# Fitting a minibinder to a bacterial nucleotidyl transferase domain

The surface covered by this binder is mostly helical, with aromatic and aliphatic side chains set among charged and polar ones, and with loops alongside. It belongs to a bacterial polymerase nucleotidyl transferase domain-containing protein. The binder is a helical miniprotein of 67 residues.

Target sequence: MEPFKISNELRDVVSPYPEAKLILDAAKRGGELAKHAIARQWLSEGIPYAFRYCPGIYEALRLWIGTRLSVEPKEINLTGSARLGQSLSPKKMGNPFNEGSDLDIFIVSSGLFERITSEFNEWSFEYESELIQASNDRENTFWRNNLQRCPKNINRGFIDCNVIPNREKYTLTRNISQTMYLLKQKLDITDNAPKISHASIRCYKSWDSYVRQVSLGFE

Starting binder: MSEEELKFLVEKRDELYQEYNYVRDSSDDDDDDDDDDEEILKKYEEFDKLFSKIYAEYPDEIEKYLQ

A model of the two together, with the target as the first chain:
């Protein structure tokens, strides 16, 4: 019988909110096993940094989103600087979480993933068939880019919830957009809650899809 | 607050929030300093302040309407 083994690069990662540089260095030196452990543990488990002094508000947030989107609260997670305390984004490396930060939400749910994918397929068919038209050049550019990018992301097991246009007929997409907007409003009126600039949701089909995608983001 | 007022509020929010999100996505890619982008962001910020006041007064009505 052998003891549990961990990557040598992770032995010194003891904080739930380690410095961004320490995490990035551990991921690069430790290979795929370290990247997967970082994704599953430090980037997805525990009380997020943003809610470190108000974990009850984080629980209420997940319950509320879960009710609106018909997903289990435990499937709702944070990533990014709201999770870790500092950004891992190349442009913002090490920047601390603050009121100008985004709240980057991810949901691991095959059921929600299938529902969003179904609305994407409906929209993409209608757009390609000229049954729906963009309102301006900015929207049309966004729609064309999504037609190219989103099928690849779906094949990788994820979809960003803002890729489908906010039109009345796409009721799930409207509900997600309203949920993200209202989430910011609810945090703003909740005593001791963190302030944020914007909320976003990405849906993953599975935890394997999440781990693979996050692992690719380490250089 | 009437059902018609709630519908107008939500539809206006949907319009402005969508344009705001388009601006955020496009500004990350290019060096473009677009004056239209600044106007869109300003309109959204003004509406967001108004919506926040109304939401603080009628949170249950707004959330029930959006279900």
């Amino acid at each position: 019988m052998e003891p549990f083994k961990i990557s040598n690069e992770l032995r010194d990662v003891v904080s739930p909110y380690p410095e961004a540089k320490l995490i990035l260095d551990a991921a690069k030196r430790g290979g795929e096993l370290a990247k997967h452990a970082i994704a599953r543990q430090w980037l997805s488990e525990g009380i997020p940094y943003a809610f470190r002094y108000c974990p009850g508000i984080y629980e209420a947030l997940r319950l509320w989103i879960g009710t609106r989107l018909s997903v289990e609260p435990k499937e709702i997670n944070l990533t990014g600087s709201a999770r870790l305390g500092q950004s891992l984004s190349p442009k913002k490396m090490g920047n601390p979480f603050n009121e100008g930060s985004d709240l980057d939400i991810f949901i691991v749910s095959s059921g929600l993933f299938e529902r969003i994918t179904s609305e994407f397929n409906e929209w993409s068919f209608e757009y390609e068939s000229e049954l729906i038209q963009a309102s301006n050049d900015r929207e049309n550019t966004f729609w064309r880019n999504n037609l190219q990018r989103c099928p690849k992301n779906i094949n990788r097991g994820f979809i960003d919830c803002n890729v489908i246009p906010n039109r009345e007929k796409y009721t799930l997409t409207r509900n997600i957009s309203q949920t993200m907007y209202l989430l910011k409003q609810k945090l703003d009126i909740t005593d001791n809650a963190p302030k944020i600039s914007h909320a976003s949701i990405r849906c993953y089909k599975s935890w394997d899809s999440y781990v693979r995608q996050v692992s690719l983001g380490f250089e | 607050m009437s059902e018609e007022e709630l519908k107008f509020l939500v539809e206006k929010r949907d319009e402005l929030y969508q344009e705001y999100n388009y601006v955020r996505d496009s500004s990350d890619d290019d060096d473009d300093d677009d004056d239209d982008d600044e106007e869109i962001l300003k309109k959204y910020e003004e509406f967001d302040k108004l919506f926040s006041k109304i939401y603080a007064e009628y949170p249950d009505e707004i959330e029930k309407y959006l279900q």

Every structure and every effect on binding described here comes from prediction, not measurement. Each mutant is made from the parent, the best design so far, and replaces it only if computed binding goes up.

## Mutant 1: F51I

Binder Phe51, in helix 2, rests against target Tyr181 and Gln185. What happens when it becomes isoleucine?

Result: Computed binding goes down, and the binder cannot be placed reliably. A smaller, branched side chain probably cannot cover the surface that the ring does.

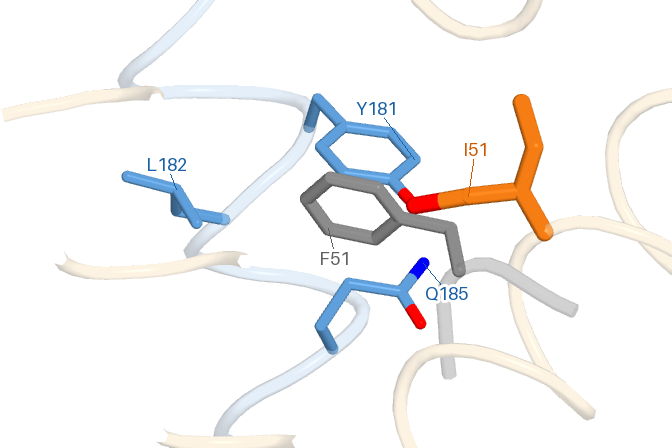
F51I with target Tyr181, Leu182 and Gln185; in close-ups the old side chain is gray, the new one orange and the target's residues blue. The close-ups each come from a single predicted structure, whose polar contacts are dashed; the text follows the consensus of the predictions, so the two can differ.

## Mutant 2: V10Q/I40E

Binder Val10 in helix 1 grazes target Arg174 and Gln178, while Ile40 in helix 2 grazes target Arg138. What do polar replacements do?

Result: Computed binding drops, and no dependable pose emerges. Such light contacts do not explain the loss; either residue may help support the binder's own fold.

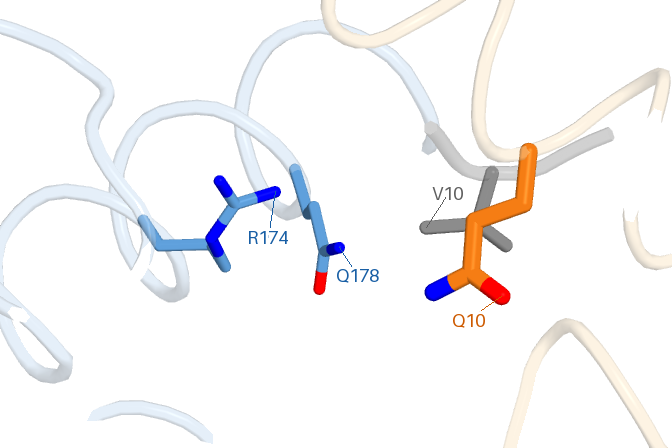
V10Q beside target Arg174 and Gln178.

## Mutant 3: D37N/L66T

Binder Asp37 in helix 2 forms a salt bridge with target Arg138, and Leu66 in the binder's tail lies against target Gln178 and Leu182. How do asparagine and threonine compare?

Result: Computed binding goes up sharply, and this mutant becomes the parent. Asn37 only brushes Arg138, while Thr66 keeps the packing and hydrogen-bonds through its backbone to target Arg68. Farther off, binder Asp14 trades a salt bridge with target Arg174 for hydrogen bonds to Gln178 and Tyr181. The interface may settle into a better polar fit, but neither edit can be credited alone.

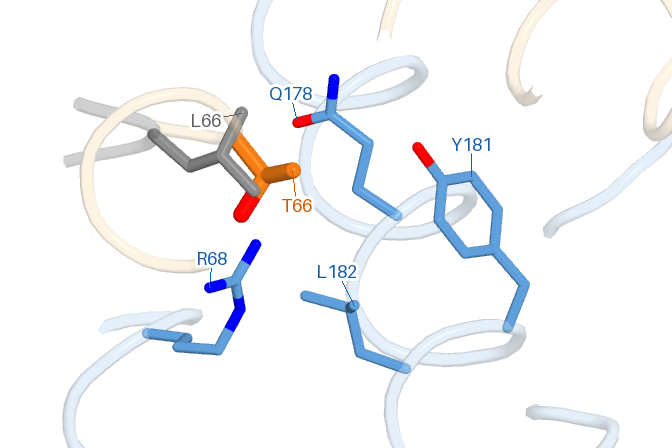
L66T with target Arg68, Gln178, Tyr181 and Leu182.

## Mutant 4: E19K/V23H

In helix 1, binder Glu19 hydrogen-bonds to target Asn136 and pairs with Arg138, which binder Val23 just reaches. What follows from lysine and histidine here?

Result: Computed binding falls steeply, leaving the pose uncertain. Lysine may be repelled by Arg138, although the bulkier histidine could also be responsible.

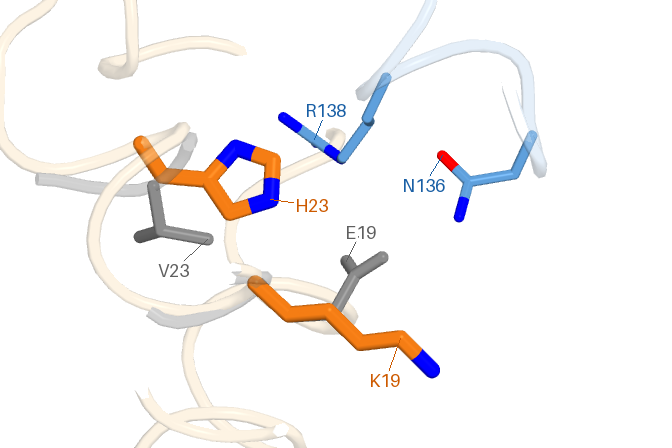
E19K/V23H near target Asn136 and Arg138.

## Mutant 5: D28L

Asp28, in a binder loop, makes glancing contact with target Lys91. How does leucine fare in its place?

Result: There is a large drop in computed binding. Leu28 has no lasting target contact, and the small changes elsewhere do not explain the loss. The aspartate may favor the loop's shape or attract Lys91 at a distance.

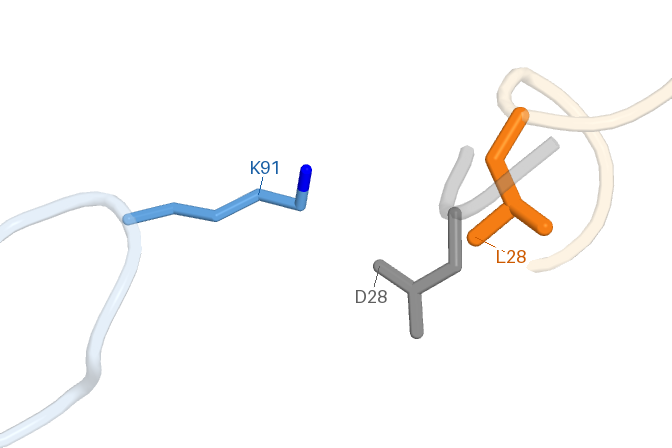
D28L with target Lys91.

## Mutant 6: D48L/E63Y

Binder Asp48 in helix 2 forms a salt bridge with target Lys184 and a hydrogen bond with Gln185. Binder Glu63 in helix 3 does the same with target Lys186 and Trp64, respectively. What if they become leucine and tyrosine?

Result: Computed binding goes far down, with no trustworthy placement of the binder. Leaving both lysines without their acidic partners is a likely cause, though each edit's share is unknown.

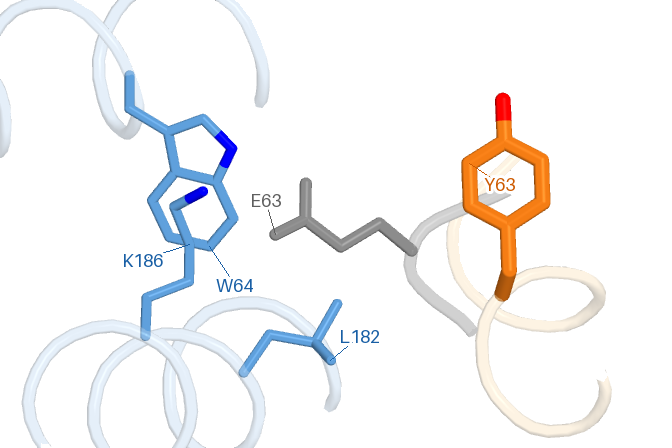
E63Y with target Trp64, Leu182 and Lys186.

## Mutant 7: Y17R/Q18I

In helix 1, binder Tyr17 lies against target Ser177, Tyr181 and His198. Its neighbor Gln18 hydrogen-bonds to target Glu139 and the backbone of Asn166. What is the effect of arginine and isoleucine?

Result: The pair lowers computed binding greatly, and the pose is unresolved. Isoleucine cannot make glutamine's side-chain hydrogen bonds, and arginine may fit poorly where a ring sits among other rings.

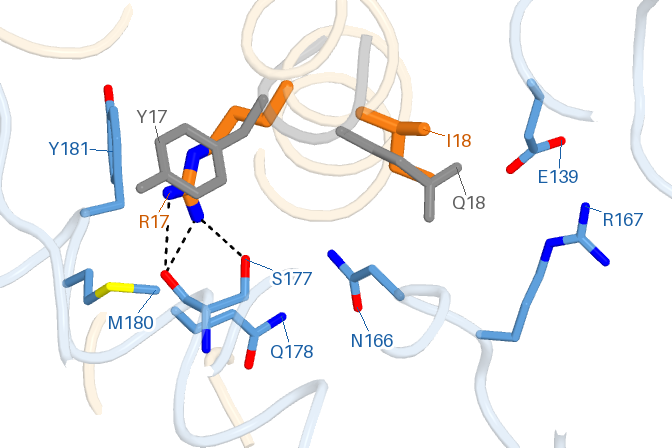
Y17R/Q18I with target residues including Glu139, Asn166, Ser177 and Tyr181.

## Mutant 8: R13L

Binder Arg13 in helix 1 leans on target Tyr181 and hydrogen-bonds to its backbone and to Gln185. What does leucine do here?

Result: Computed binding goes up, so R13L joins D37N/L66T in the parent. Leu13 still touches Tyr181, without the hydrogen bonds. Binder Tyr17 gains contact with target Met180, and binder Tyr22 bonds to target Trp143, while binder Glu19 loses its polar links. A nonpolar side chain probably covers Tyr181 without the cost of partly burying a charge.

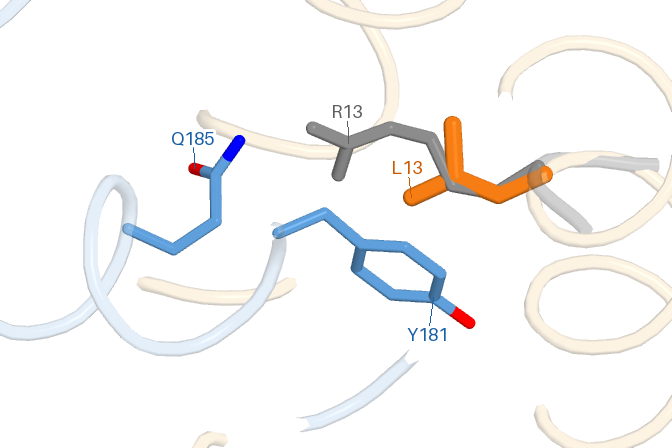
R13L with target Tyr181 and Gln185.

## Mutant 9: L13M/T66A

Binder Leu13 touches target Tyr181, while binder Thr66 hydrogen-bonds to target Arg68 and sits against Gln178 and Leu182. How do methionine and alanine compare?

Result: Computed binding is about level, and the parent stays. Met13 also reaches Gln178 and Leu182; Ala66 loses Leu182 but bonds to Arg68 through its backbone. Threonine's hydroxyl seems dispensable, though the edits could offset each other.

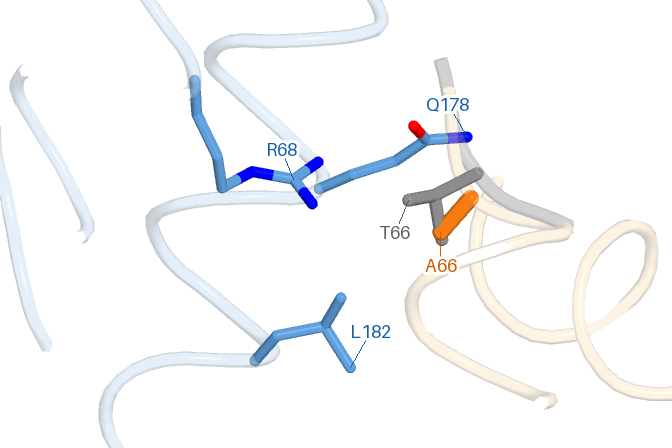
T66A with target Arg68, Gln178 and Leu182.

## Mutant 10: Y17F

Binder Tyr17 now nestles against target Met180, Tyr181 and His198. What happens when only its hydroxyl is removed?

Result: Computed binding goes down. Phe17 keeps Tyr181 but exchanges Met180 and His198 for target Asn166, Ser177 and Gln178. The hydrogen bonds from binder Asp14 to target Tyr181 and from binder Gln18 to target Glu139 disappear. In this parent, the hydroxyl may help position the ring and its polar neighbors.

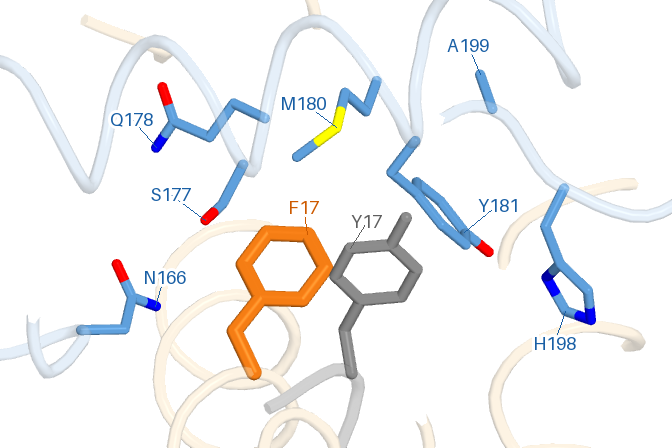
Y17F with target residues including Asn166, Ser177, Met180, Tyr181 and His198.

## Mutant 11: D14N/Y17F

In the parent, binder Asp14 of helix 1 pairs with target Arg174 and hydrogen-bonds to Gln178 and Tyr181. Binder Tyr17 contacts target Met180, Tyr181 and His198. What if asparagine at 14 accompanies phenylalanine at 17?

Result: Computed binding is essentially unchanged, and neither edit is kept. Asn14 touches Arg174 and still bonds to Gln178, while Phe17 retains tyrosine's partners. Since Y17F alone is unfavorable, D14N appears to compensate, perhaps because a neutral amide better suits the less polar ring.

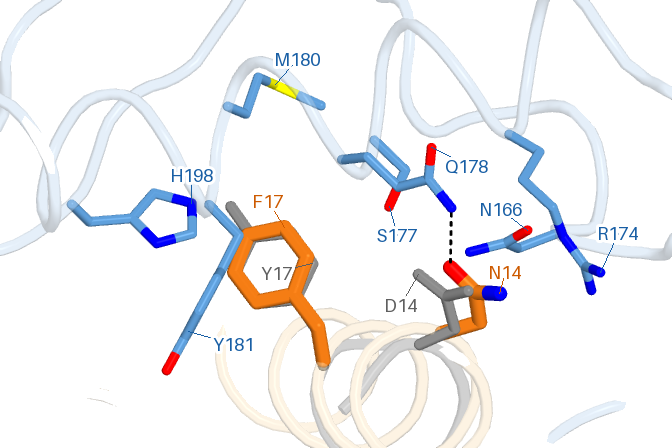
D14N/Y17F with target residues including Arg174, Gln178, Met180, Tyr181 and His198.

## Mutant 12: L13M/T66I

Binder Leu13 meets target Tyr181, and binder Thr66 meets target Arg68, Gln178 and Leu182. How does methionine at 13 fare with isoleucine at 66?

Result: Little changes in computed binding, so the parent remains. Met13 adds contact with Gln178, and Ile66 touches threonine's partners without the hydrogen bond. That bond appears optional, at least alongside Met13.

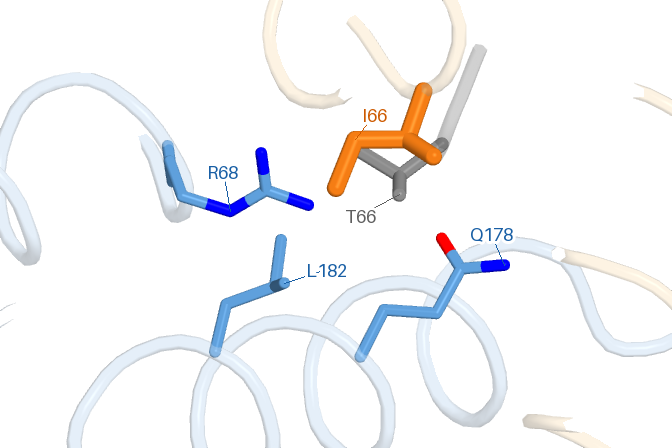
T66I with target Arg68, Gln178 and Leu182.

## Mutant 13: L13I/D14L

Binder Leu13 rests on target Tyr181, next to binder Asp14 and its polar links to target Asn166, Arg174, Gln178 and Tyr181. What do isoleucine and leucine bring?

Result: Computed binding goes down by a wide margin. Ile13 still meets Tyr181, but Leu14 merely lies against Gln178. The lost polar network is the likelier cause, although isoleucine's branching may also disturb the helix.

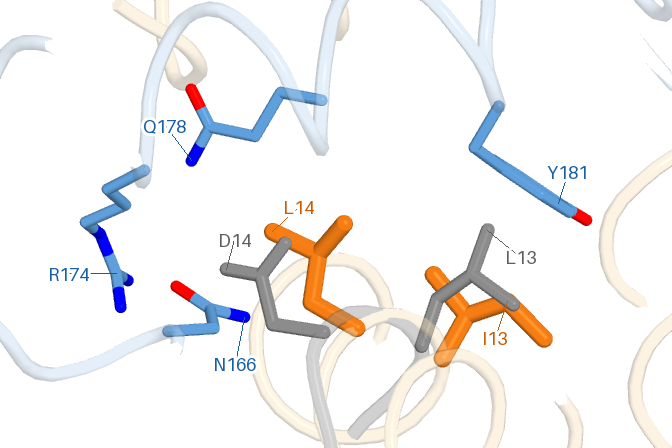
L13I/D14L with target Asn166, Arg174, Gln178 and Tyr181.

## Mutant 14: V10M/Y22I

In helix 1, binder Val10 skims target Gln178 and Tyr181. Binder Tyr22 hydrogen-bonds to target Glu139 and Trp143 and lies against Phe142. What happens with methionine and isoleucine?

Result: A steep fall in computed binding comes with an unreliable pose. Isoleucine has neither tyrosine's ring nor its hydroxyl, a plausible explanation, though Met10 may contribute.

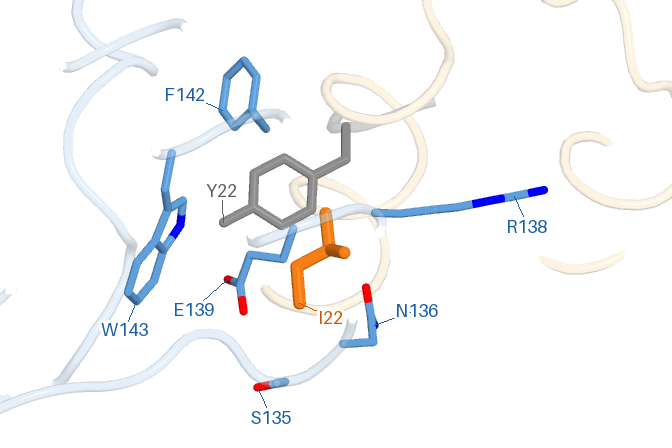
Y22I with target residues including Arg138, Glu139, Phe142 and Trp143.

## Mutant 15: Q18L/E19M

Binder Gln18 links target Glu139 and the Asn166 backbone, whereas binder Glu19 now only grazes target Asn136 and Arg138. How do two nonpolar replacements fare?

Result: Computed binding is much lower. Leu18 touches Asn166 without hydrogen bonds, Met19 finds no steady partner, and binder Tyr17 loses target Met180 and His198. Glutamine's bonds may hold this stretch of helix in place, but its edit is not tested alone.

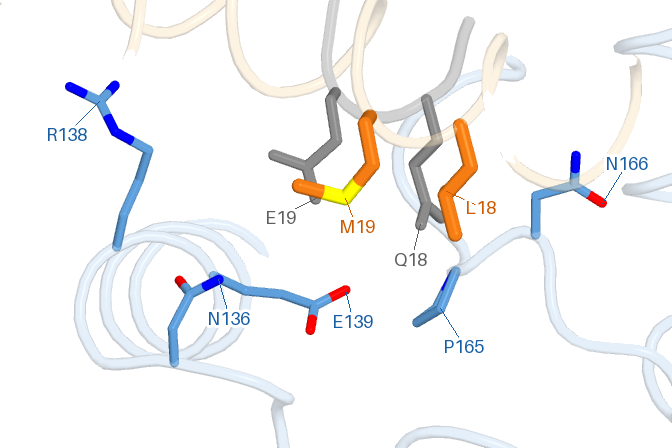
Q18L/E19M with target Asn136, Arg138, Glu139, Pro165 and Asn166.

## Mutant 16: E19I/Y55V

Binder Glu19 lightly touches target Asn136 and Arg138, and binder Tyr55 in helix 2 spans target Leu182, Gln185, Lys186 and Ile189. What follows from isoleucine and valine?

Result: Computed binding drops heavily, and no reliable complex is predicted. Valine is probably too short to cover tyrosine's patch; removing the acid near Arg138 may matter too.

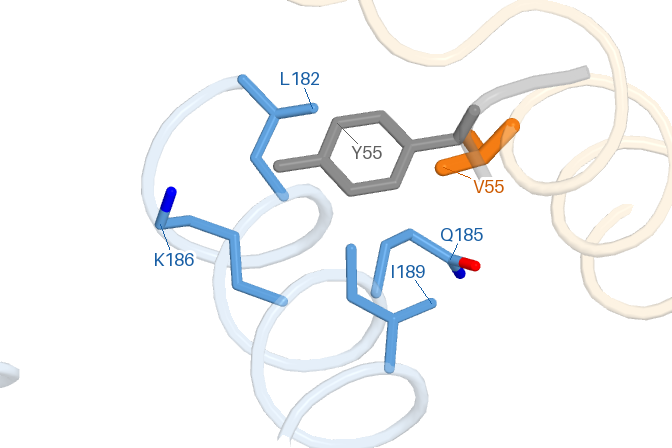
Y55V with target Leu182, Gln185, Lys186 and Ile189.

## Mutant 17: Y17H/T66W

Binder Tyr17 sits against target Met180, Tyr181 and His198, and binder Thr66 contacts target Arg68, Gln178 and Leu182. What do histidine and tryptophan do?

Result: Computed binding goes far down, and the binder shifts on the target. His17 bonds to target Ser177 but loses Met180 and His198, while Trp66 gains Tyr181 and loses Arg68. Binder Asp14 and Gln18 also lose hydrogen bonds. Either the smaller, more polar ring at 17 or the bulk at 66 could drive the shift.

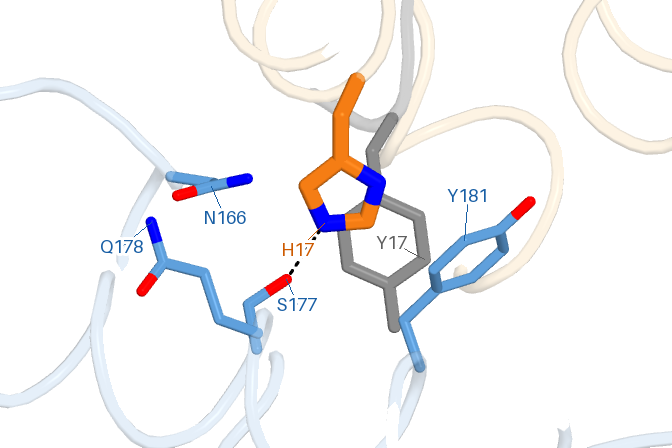
Y17H with target Asn166, Ser177, Gln178 and Tyr181, the parent laid onto the mutant's pose.

## What this target wants from a binder

The best design is mutant 8, carrying R13L/D37N/L66T, with computed binding far above that of the starting binder.

Final binder: MSEEELKFLVEKLDELYQEYNYVRDSSDDDDDDDDDNEEILKKYEEFDKLFSKIYAEYPDEIEKYTQ

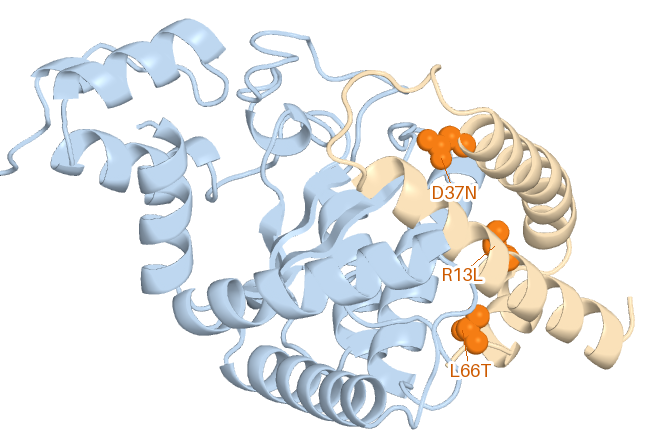
The final complex, with the target pale blue, the binder pale orange and the side chains of R13L/D37N/L66T as orange spheres.

The predictions favor nonpolar cover for the target helix bearing Met180, Tyr181, Leu182 and Ile189. On the binder, that means leucine over arginine at 13, with methionine apparently tolerated, and aromatic rings at 17, 51 and 55. Tyrosine is preferred at 17, where phenylalanine matches it only alongside Asn14.

Around this core they favor matched polar groups, although the evidence comes largely from paired edits. Binder position 14 suits aspartate or asparagine facing target Arg174 and Gln178. Binder Gln18 and Tyr22 supply hydrogen bonds to target Glu139, Trp143 and Asn166, and binder Asp48 and Glu63 pair with target Lys184 and Lys186. Binder Asn37 and Thr66 are favored together, with alanine or isoleucine also acceptable at 66 alongside Met13.

The predictions disfavor swapping interface rings for small branched side chains, or replacing those hydrogen-bonding and acidic residues with nonpolar ones. Even a lightly contacting residue, such as binder Asp28, is not necessarily free to change.